# Antibody Fv substitutions against a HigA family antidote protein

The target was a bacterial addiction module antidote protein of the HigA family.

Target sequence: MPMKNSPHPGGFVLRQCIQPLGLTITDAAAALGVTRTTLSELVNEKRGVSPEMAVRLSKVFGGSAETWLVQQAHYDLAQVQADRIKLKRLVLTERQGD

Starting Fv, with each chain numbered sequentially: VH: QVQLQESGPGLVKPSETLSLTCTVSGGSITSKGQYWGWIRQPPGKGLEWIGSILGPKFTNYNPSLKSRVTISVDTSKNQFSLKMNSMTAADTAVYYCARYTRYQDGGQFVPFGQNIDYWGQGTLVTVSS VL: QSALTQPPSVSGAPGQRVAISCTGSSAILEFGIKMHWYQQLPRTAPKLLIYGGSNRPSGVPDRFSGSQSGTSASLVITGLQPEDEADYFCQSGDFFGEEVVFGTGTKVTVL

Backbone model:
Amino acid sequence: MPMKNSPHPGGFVLRQCIQPLGLTITDAAAALGVTRTTLSELVNEKRGVSPEMAVRLSKVFGGSAETWLVQQAHYDLAQVQADRIKLKRLVLTERQGD
Amino acid sequence: QVQLQESGPGLVKPSETLSLTCTVSGGSITSKGQYWGWIRQPPGKGLEWIGSILGPKFTNYNPSLKSRVTISVDTSKNQFSLKMNSMTAADTAVYYCARYTRYQDGGQFVPFGQNIDYWGQGTLVTVSS
Amino acid sequence: QSALTQPPSVSGAPGQRVAISCTGSSAILEFGIKMHWYQQLPRTAPKLLIYGGSNRPSGVPDRFSGSQSGTSASLVITGLQPEDEADYFCQSGDFFGEEVVFGTGTKVTVL
């Protein structure tokens, strides 16, 4: 089952990358080659990690781009209330003679 | 070279608050890339992470303990502290202060793995009526 | 409790090889999160033994080695010595919770 408490990757970038290095948002944005507004929206969790941002994060802070994208996917899945989606599994083994 | 030393009471009554301090020598509590925190070990049992702090306000706590734990820093004394409310007998343990650091893989900063490279000696805290 | 499981004990004679497993959930290990290992000698604090899956800090003998594959990590002690009798703990981060997670611990006994 997915973890119940999946943090937004933007918050993770702030807490685990920017702050430990003593960077301002402006300095971190410059290092990532993005605008300050773009990075501010990410770390305030208003914007998700795109594939391009994942590559930038990987090059500047480390980890693989895939790991950054998987973190975003886990966050997105955690926002879905699966119990409110009521669907039936298709049954395929009993259709041979139809 | 970095040394960590716990100080505080060895005996705490049930429902009271534990207060421990860790004094850092041979290094600075403001060193970049370093988290400072607490781990405990009930006698004869395993290790449990309590939490960590980066600078004066960036804390991260074990979710099972978060409601009763506060970690703080006094940079002027090169110290950090643990406060744990509502102590019970289950909280009897050796409490370690610790420095957390990120390992480097190929000389690069790695954001997904912290290890503990320095441990204090540990201090036994007994919770008894 | 910890999400990382270790055998409670292993034993070996001097000179022999022992291995300690550390098994986590697929979510922790599947995403490339690296395992660290600690040695705790009797009545002492733990000490970092292996970091980043397989790296030894200065001063740790090369008879200690670590490896990691899939949902499992392993610490191997070759040429077992009487002074290796200790408790050994694995540790990882929790990528999604930003937590520090310890293994259940393994007591190594030298016969």

All structures and binding outcomes described here came from computation, and none was measured.

Variant 1. With heavy R102L in place, predicted binding stayed about level. In CDR-H3, the arginine had lain against target Q16 and hydrogen-bonded to it, whereas the leucine touched target P20, further along the same helical stretch. A nonpolar contact may have made up for the polar one. The starting design remained the reference, the best design so far.

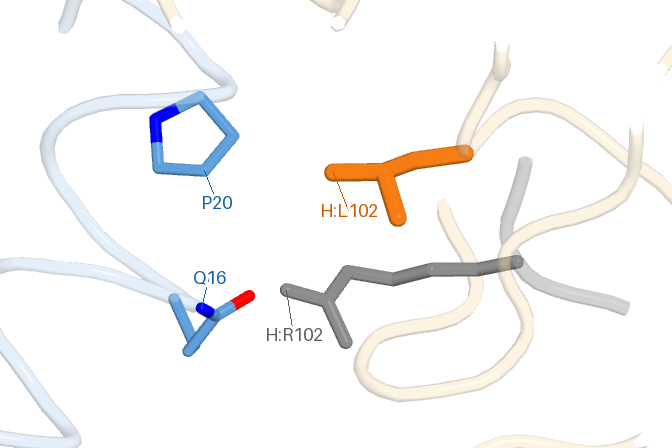
Heavy R102L near target Q16 and P20, with the old side chain in gray, the new one in orange and target residues in blue. Each close-up shows one of several predicted models, with close polar atoms joined by dashes; the text counts only contacts that most of the models share.

Variant 2. Benchmarked against the reference, the variant with heavy R102Y and light F95Y ranked about equally for predicted binding. Heavy Y102 kept a hydrogen bond to target Q16 and rested against P20. Light Y95, in CDR-L3, stayed on target Q71 but exchanged T67 for F12. Elsewhere, heavy F109 gained contact with target Q16 and P20, while light E98 lost its hold on F12 and Q16. The gains and losses apparently balanced, and neither substitution was kept.

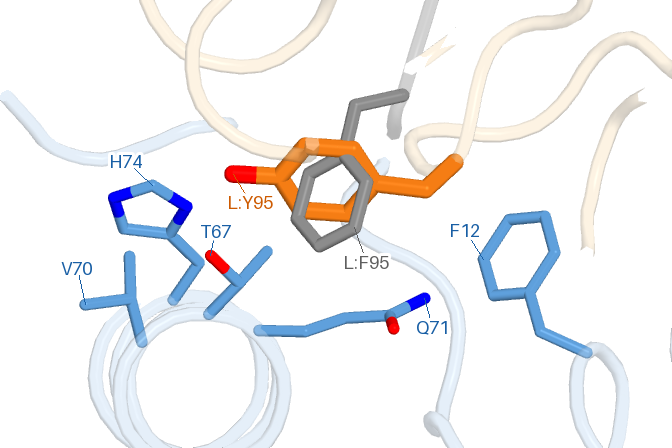
Light F95Y with target F12, T67, V70, Q71 and H74.

Variant 3. Relative to the reference, heavy L54V and heavy V110N together strengthened the predicted association with the target. In CDR-H2, the shorter valine gave up target Q19 but stayed on P20. In CDR-H3, heavy V110 had only grazed target F61, and the asparagine grazed both F61 and the loop residue G63, whose exposed backbone could suit an amide. Heavy K32 also gained contact with target L21, heavy Y35 a hydrogen bond to Q16, and heavy P111 contact with F12. These neighbouring adjustments may have contributed, but neither substitution could be credited alone. Both entered the reference.

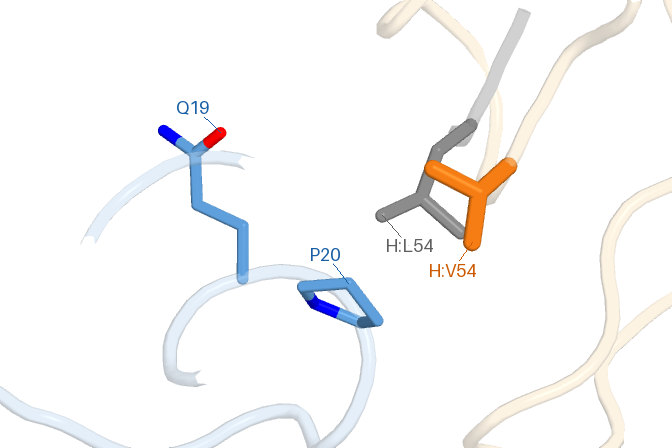
Heavy L54V with target Q19 and P20.

Variant 4. The predicted affinity conferred by light F96L roughly equalled that of the reference. The CDR-L3 phenylalanine had touched target S6 and P7, in the N-terminal loop, and the helix residue H74. Leucine kept S6 and H74, lost P7 and added a backbone hydrogen bond with Q71. An aromatic ring therefore seemed dispensable in this setting, though the reference kept F96.

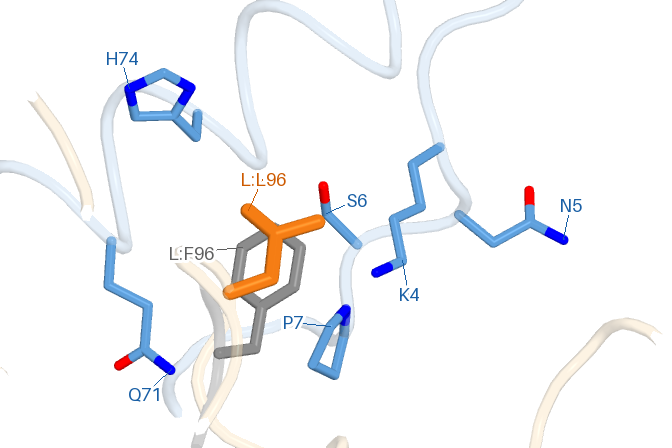
Light F96L with target K4, N5, S6, P7, Q71 and H74.

Variant 5. The binder with light G32K, F96G and E98Y was predicted to roughly match the reference. Light K32, in CDR-L1, only skirted target S64 and T67, and light G96 merely brushed the target's N-terminal loop. Light E98 had formed a salt bridge with target R15 and a hydrogen bond with Q16, whereas the tyrosine found no lasting contact. These losses did not explain the level result. The binder also shifted its pose, so the variant said little about each residue's value in the earlier pose. None of the substitutions was kept.

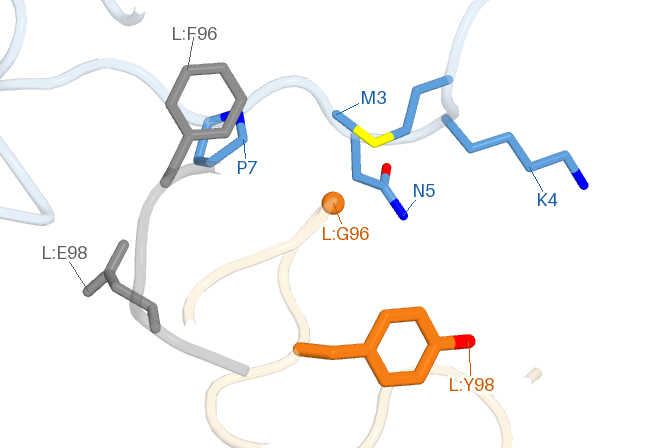
Light F96G and E98Y with target M3, K4, N5 and P7, the old binder laid onto the new pose.

Variant 6. With heavy F58Y in place, predicted binding rose. Both rings lay against target Q19 from CDR-H2, and the added hydroxyl made no evident hydrogen bond. It may have suited the polar surroundings of a glutamine, but the local contacts did not explain the gain. Further away, light F31 gained contact with target H74 and light F96 with F12, while light F95 moved from V70 and H74 toward P7. The substitution was carried into the reference.

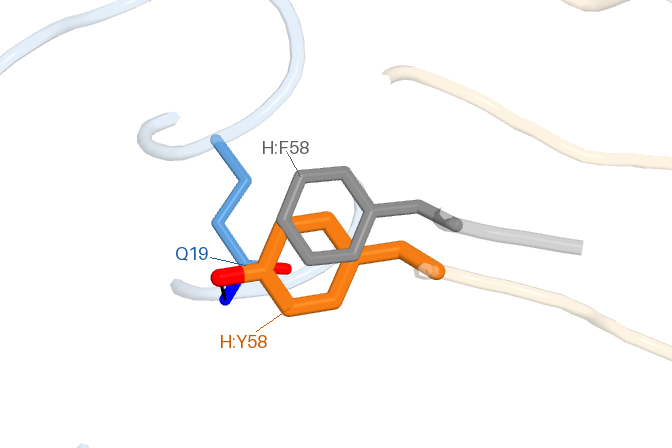
Heavy F58Y with target Q19.

Variant 7. Benchmarked against the reference, the variant with heavy K32D and light F96I ranked lower for predicted binding. In CDR-H1, the lysine had rested on target L21, while the short, charged aspartate only brushed P20, L21 and G22. Light F96 had by now spread across target M3, F12, T67, V70, Q71 and H74, whereas isoleucine reached just S6 and H74. Heavy R102 also lost its hydrogen bond to target Q16. Reduced nonpolar contact at either site could have accounted for the decline, and both substitutions were dropped.

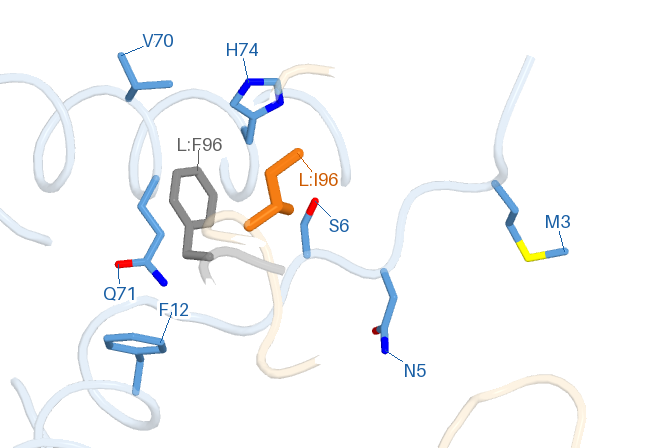
Light F96I with target M3, N5, S6, F12, V70, Q71 and H74.

Variant 8. Relative to the reference, heavy F109Y, heavy F112H and light F95N together strengthened the modelled association. In CDR-H3, heavy F109 had hovered near target F61 and G62, whereas the tyrosine lay against L21 and hydrogen-bonded to the backbone of Q16. Heavy H112 kept the phenylalanine's contacts with target F12, T67 and W68, gave up G63 and added a hydrogen bond to Q71. Light N95 retained only P7 of the target's N-terminal stretch. The new heavy-chain rings combined packing with hydrogen bonding, a plausible fit to this mixed surface, although the gain belonged to the set as a whole. All three entered the reference.

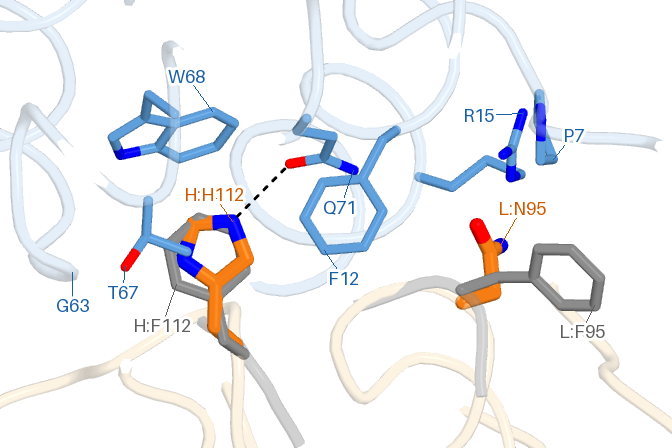
Heavy F112H and light F95N with target P7, F12, R15, G63, T67, W68 and Q71.

Variant 9. The predicted affinity conferred by heavy K32V and heavy N110L trailed that of the reference by a wide margin. Valine still touched target L21, as the lysine had. Heavy N110 had been loosely beside target F61, G62 and G63, but the leucine made no stable contact. Its neighbour, heavy P111, left target C17 and gained F61 and G63. This suggested that a nonpolar residue at heavy 110 disturbed the seating of CDR-H3, though the contact changes were modest for so large a loss and K32V could not be cleared. Neither was kept.

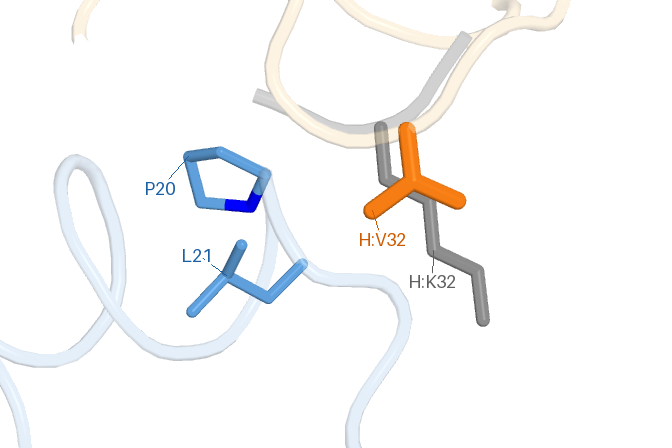
Heavy K32V with target P20 and L21.

Variant 10. The binder with heavy K32I and heavy Y109W was predicted to perform about as well as the reference. Both new side chains kept contact with target L21, but tryptophan lost the tyrosine's hydrogen bond to the Q16 backbone. Either that bond was dispensable or the nonpolar replacements compensated for it. Tolerance of a branched, uncharged residue at heavy 32 also pointed to N110L as the likelier cause of the loss in variant 9. The reference was unchanged.

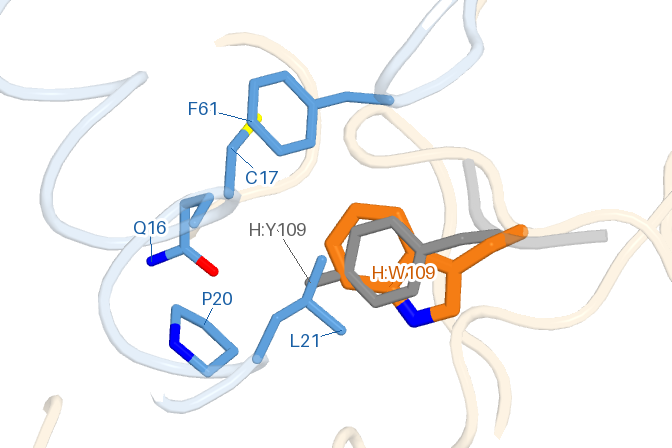
Heavy Y109W with target Q16, C17, P20, L21 and F61.

Variant 11. With light F96V in place, predicted binding fell. The phenylalanine had covered target F12 and the helical face formed by T67, V70, Q71 and H74. Valine kept F12 and Q71 and picked up M3 and P7, but lost the rest of that face. A short, beta-branched side chain probably could not span it, which also fitted the isoleucine in variant 7. Leucine and glycine had been tolerated, but in an earlier reference where F96 leaned toward the N-terminal loop, and glycine came with a shifted pose. F96 was retained.

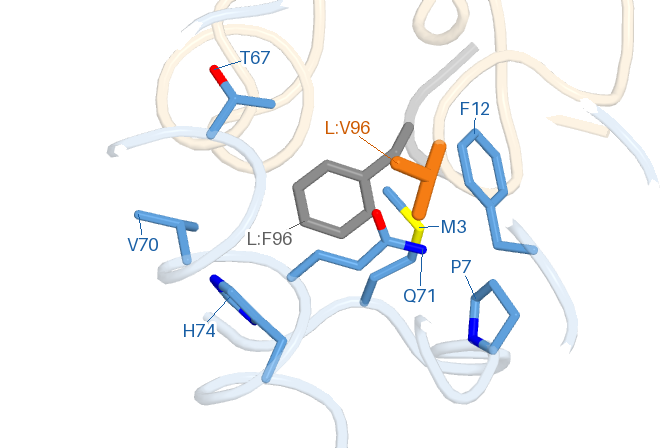
Light F96V with target M3, P7, F12, T67, V70, Q71 and H74.

Variant 12. Benchmarked against the reference, the variant with heavy Y58F, Y109F and N110V ranked lower for predicted binding. Each substitution restored a nonpolar starting residue. Heavy F58 still lay against target Q19, and heavy F109 stayed on L21 but could not hydrogen-bond to the Q16 backbone. Heavy V110 grazed only target F61, losing the asparagine's proximity to G62 and G63. As in variant 9, a decline accompanied a nonpolar residue at heavy 110, although the missing hydroxyls could also have contributed. The reference stood.

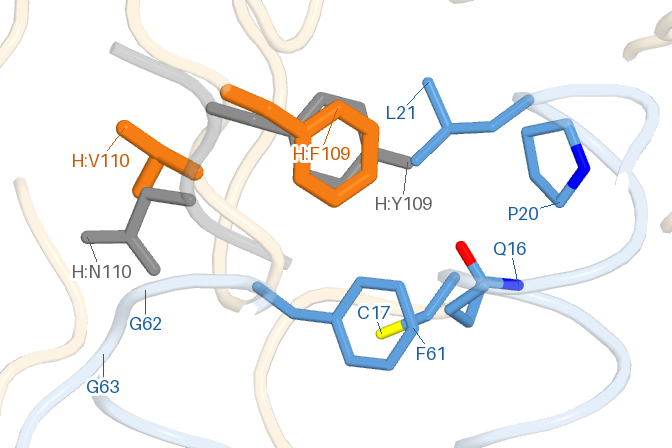
Heavy Y109F and N110V with target Q16, C17, P20, L21, F61, G62 and G63.

Variant 13. Relative to the reference, heavy V54L and heavy Y58F left the predicted association essentially unaltered. Leucine regained target Q19 while keeping P20, and phenylalanine touched Q19 as the tyrosine had. Since F58Y alone had helped in variant 6, either its benefit depended on the surrounding residues or the longer leucine offset its removal. The result also hinted that the CDR-H3 substitutions mattered more in variants 3 and 12. The reference kept heavy V54 and Y58.

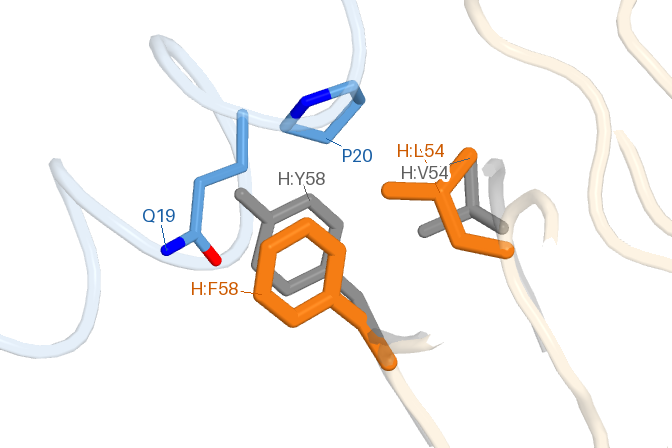
Heavy V54L and Y58F with target Q19 and P20.

Variant 14. The predicted affinity conferred by heavy H112F was about equal to that of the reference. Phenylalanine kept target F12, T67 and W68, regained G63 and lost the hydrogen bond to Q71, while heavy P111 gained contact with F12. Either ring thus appeared to serve here, suggesting that the gain in variant 8 owed more to heavy F109Y, light F95N or both. Heavy H112 stayed.

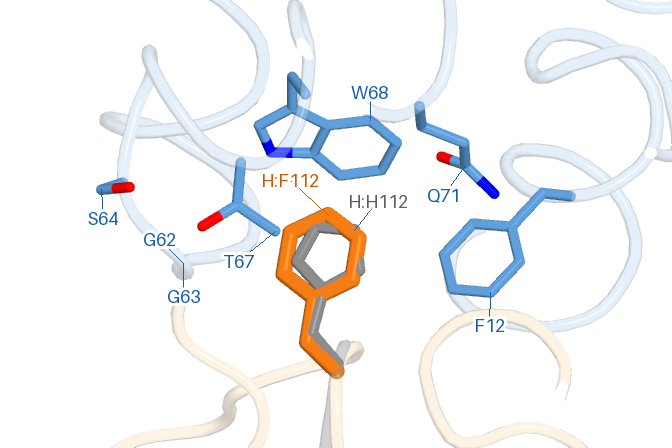
Heavy H112F with target F12, G62, G63, S64, T67, W68 and Q71.

Variant 15. The binder with light G93L was predicted to outbind the reference. Neither glycine nor leucine at this CDR-L3 position made lasting contact with the target, so direct contacts did not explain the gain. Elsewhere, heavy N60 gained a hydrogen bond to target Q16 and heavy P111 contact with F12, while light F96 lost F12 and T67. Replacing a flexible glycine may have restrained the loop or adjusted how the two chains sat together. The substitution was kept.

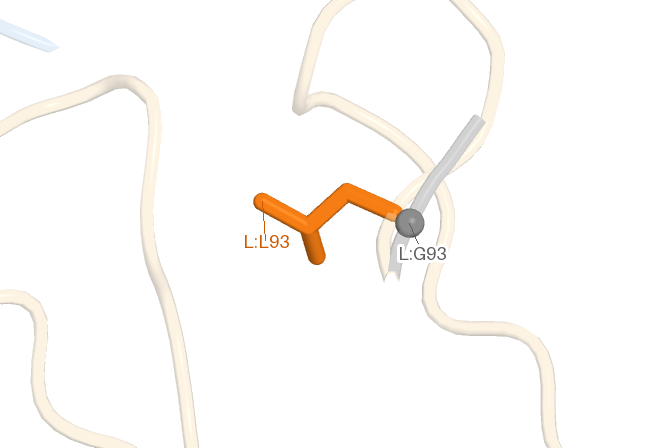
Light G93L, with no target residue close enough to be drawn.

Variant 15 was the best design overall, with a confidently modelled interface and far better predicted binding than the start. It carried heavy L54V, F58Y, F109Y, V110N and F112H, and light G93L and F95N.

Final sequence: VH: QVQLQESGPGLVKPSETLSLTCTVSGGSITSKGQYWGWIRQPPGKGLEWIGSIVGPKYTNYNPSLKSRVTISVDTSKNQFSLKMNSMTAADTAVYYCARYTRYQDGGQYNPHGQNIDYWGQGTLVTVSS VL: QSALTQPPSVSGAPGQRVAISCTGSSAILEFGIKMHWYQQLPRTAPKLLIYGGSNRPSGVPDRFSGSQSGTSASLVITGLQPEDEADYFCQSLDNFGEEVVFGTGTKVTVL

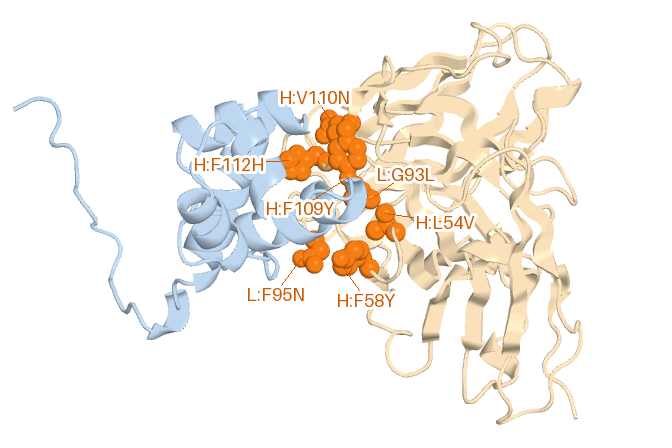
The whole final complex, with the target in pale blue, the binder in pale orange and side chains that differ from the start as orange spheres.

The predictions favored a binder that combined polar contacts around target R15 and Q16 with nonpolar cover on either side. In the final model, target Q16 was hydrogen-bonded by heavy Y35, N60 and R102, by heavy Y109 through the target's backbone, and by light E98, which also paired with R15. Not every bond was essential, since heavy 102 tolerated leucine. Target Q19, P20 and L21 suited an aromatic ring at heavy 58, valine or leucine at heavy 54, a large aromatic at heavy 109, and lysine or isoleucine at heavy 32, with heavy G33 bonding to P20 backbone to backbone.

On the other side, the patch around target F12 and W68 took heavy P111 and either histidine or phenylalanine at heavy 112. The predictions favored asparagine at heavy 110, which ended up hydrogen-bonded to the backbone of target G63, and the broad ring of light F96 across target V70, Q71 and H74. Light F31 added contact with target T67 and V70, light D94 a salt bridge with K4, and light N95 contact with P7, while leucine was favored over glycine at light 93 without lasting contact of its own. The clearest thing to avoid was a short, beta-branched residue at light 96. Nonpolar residues at heavy 110 and, less certainly, aspartate at heavy 32 also looked unfavorable, though both were tested only alongside other substitutions.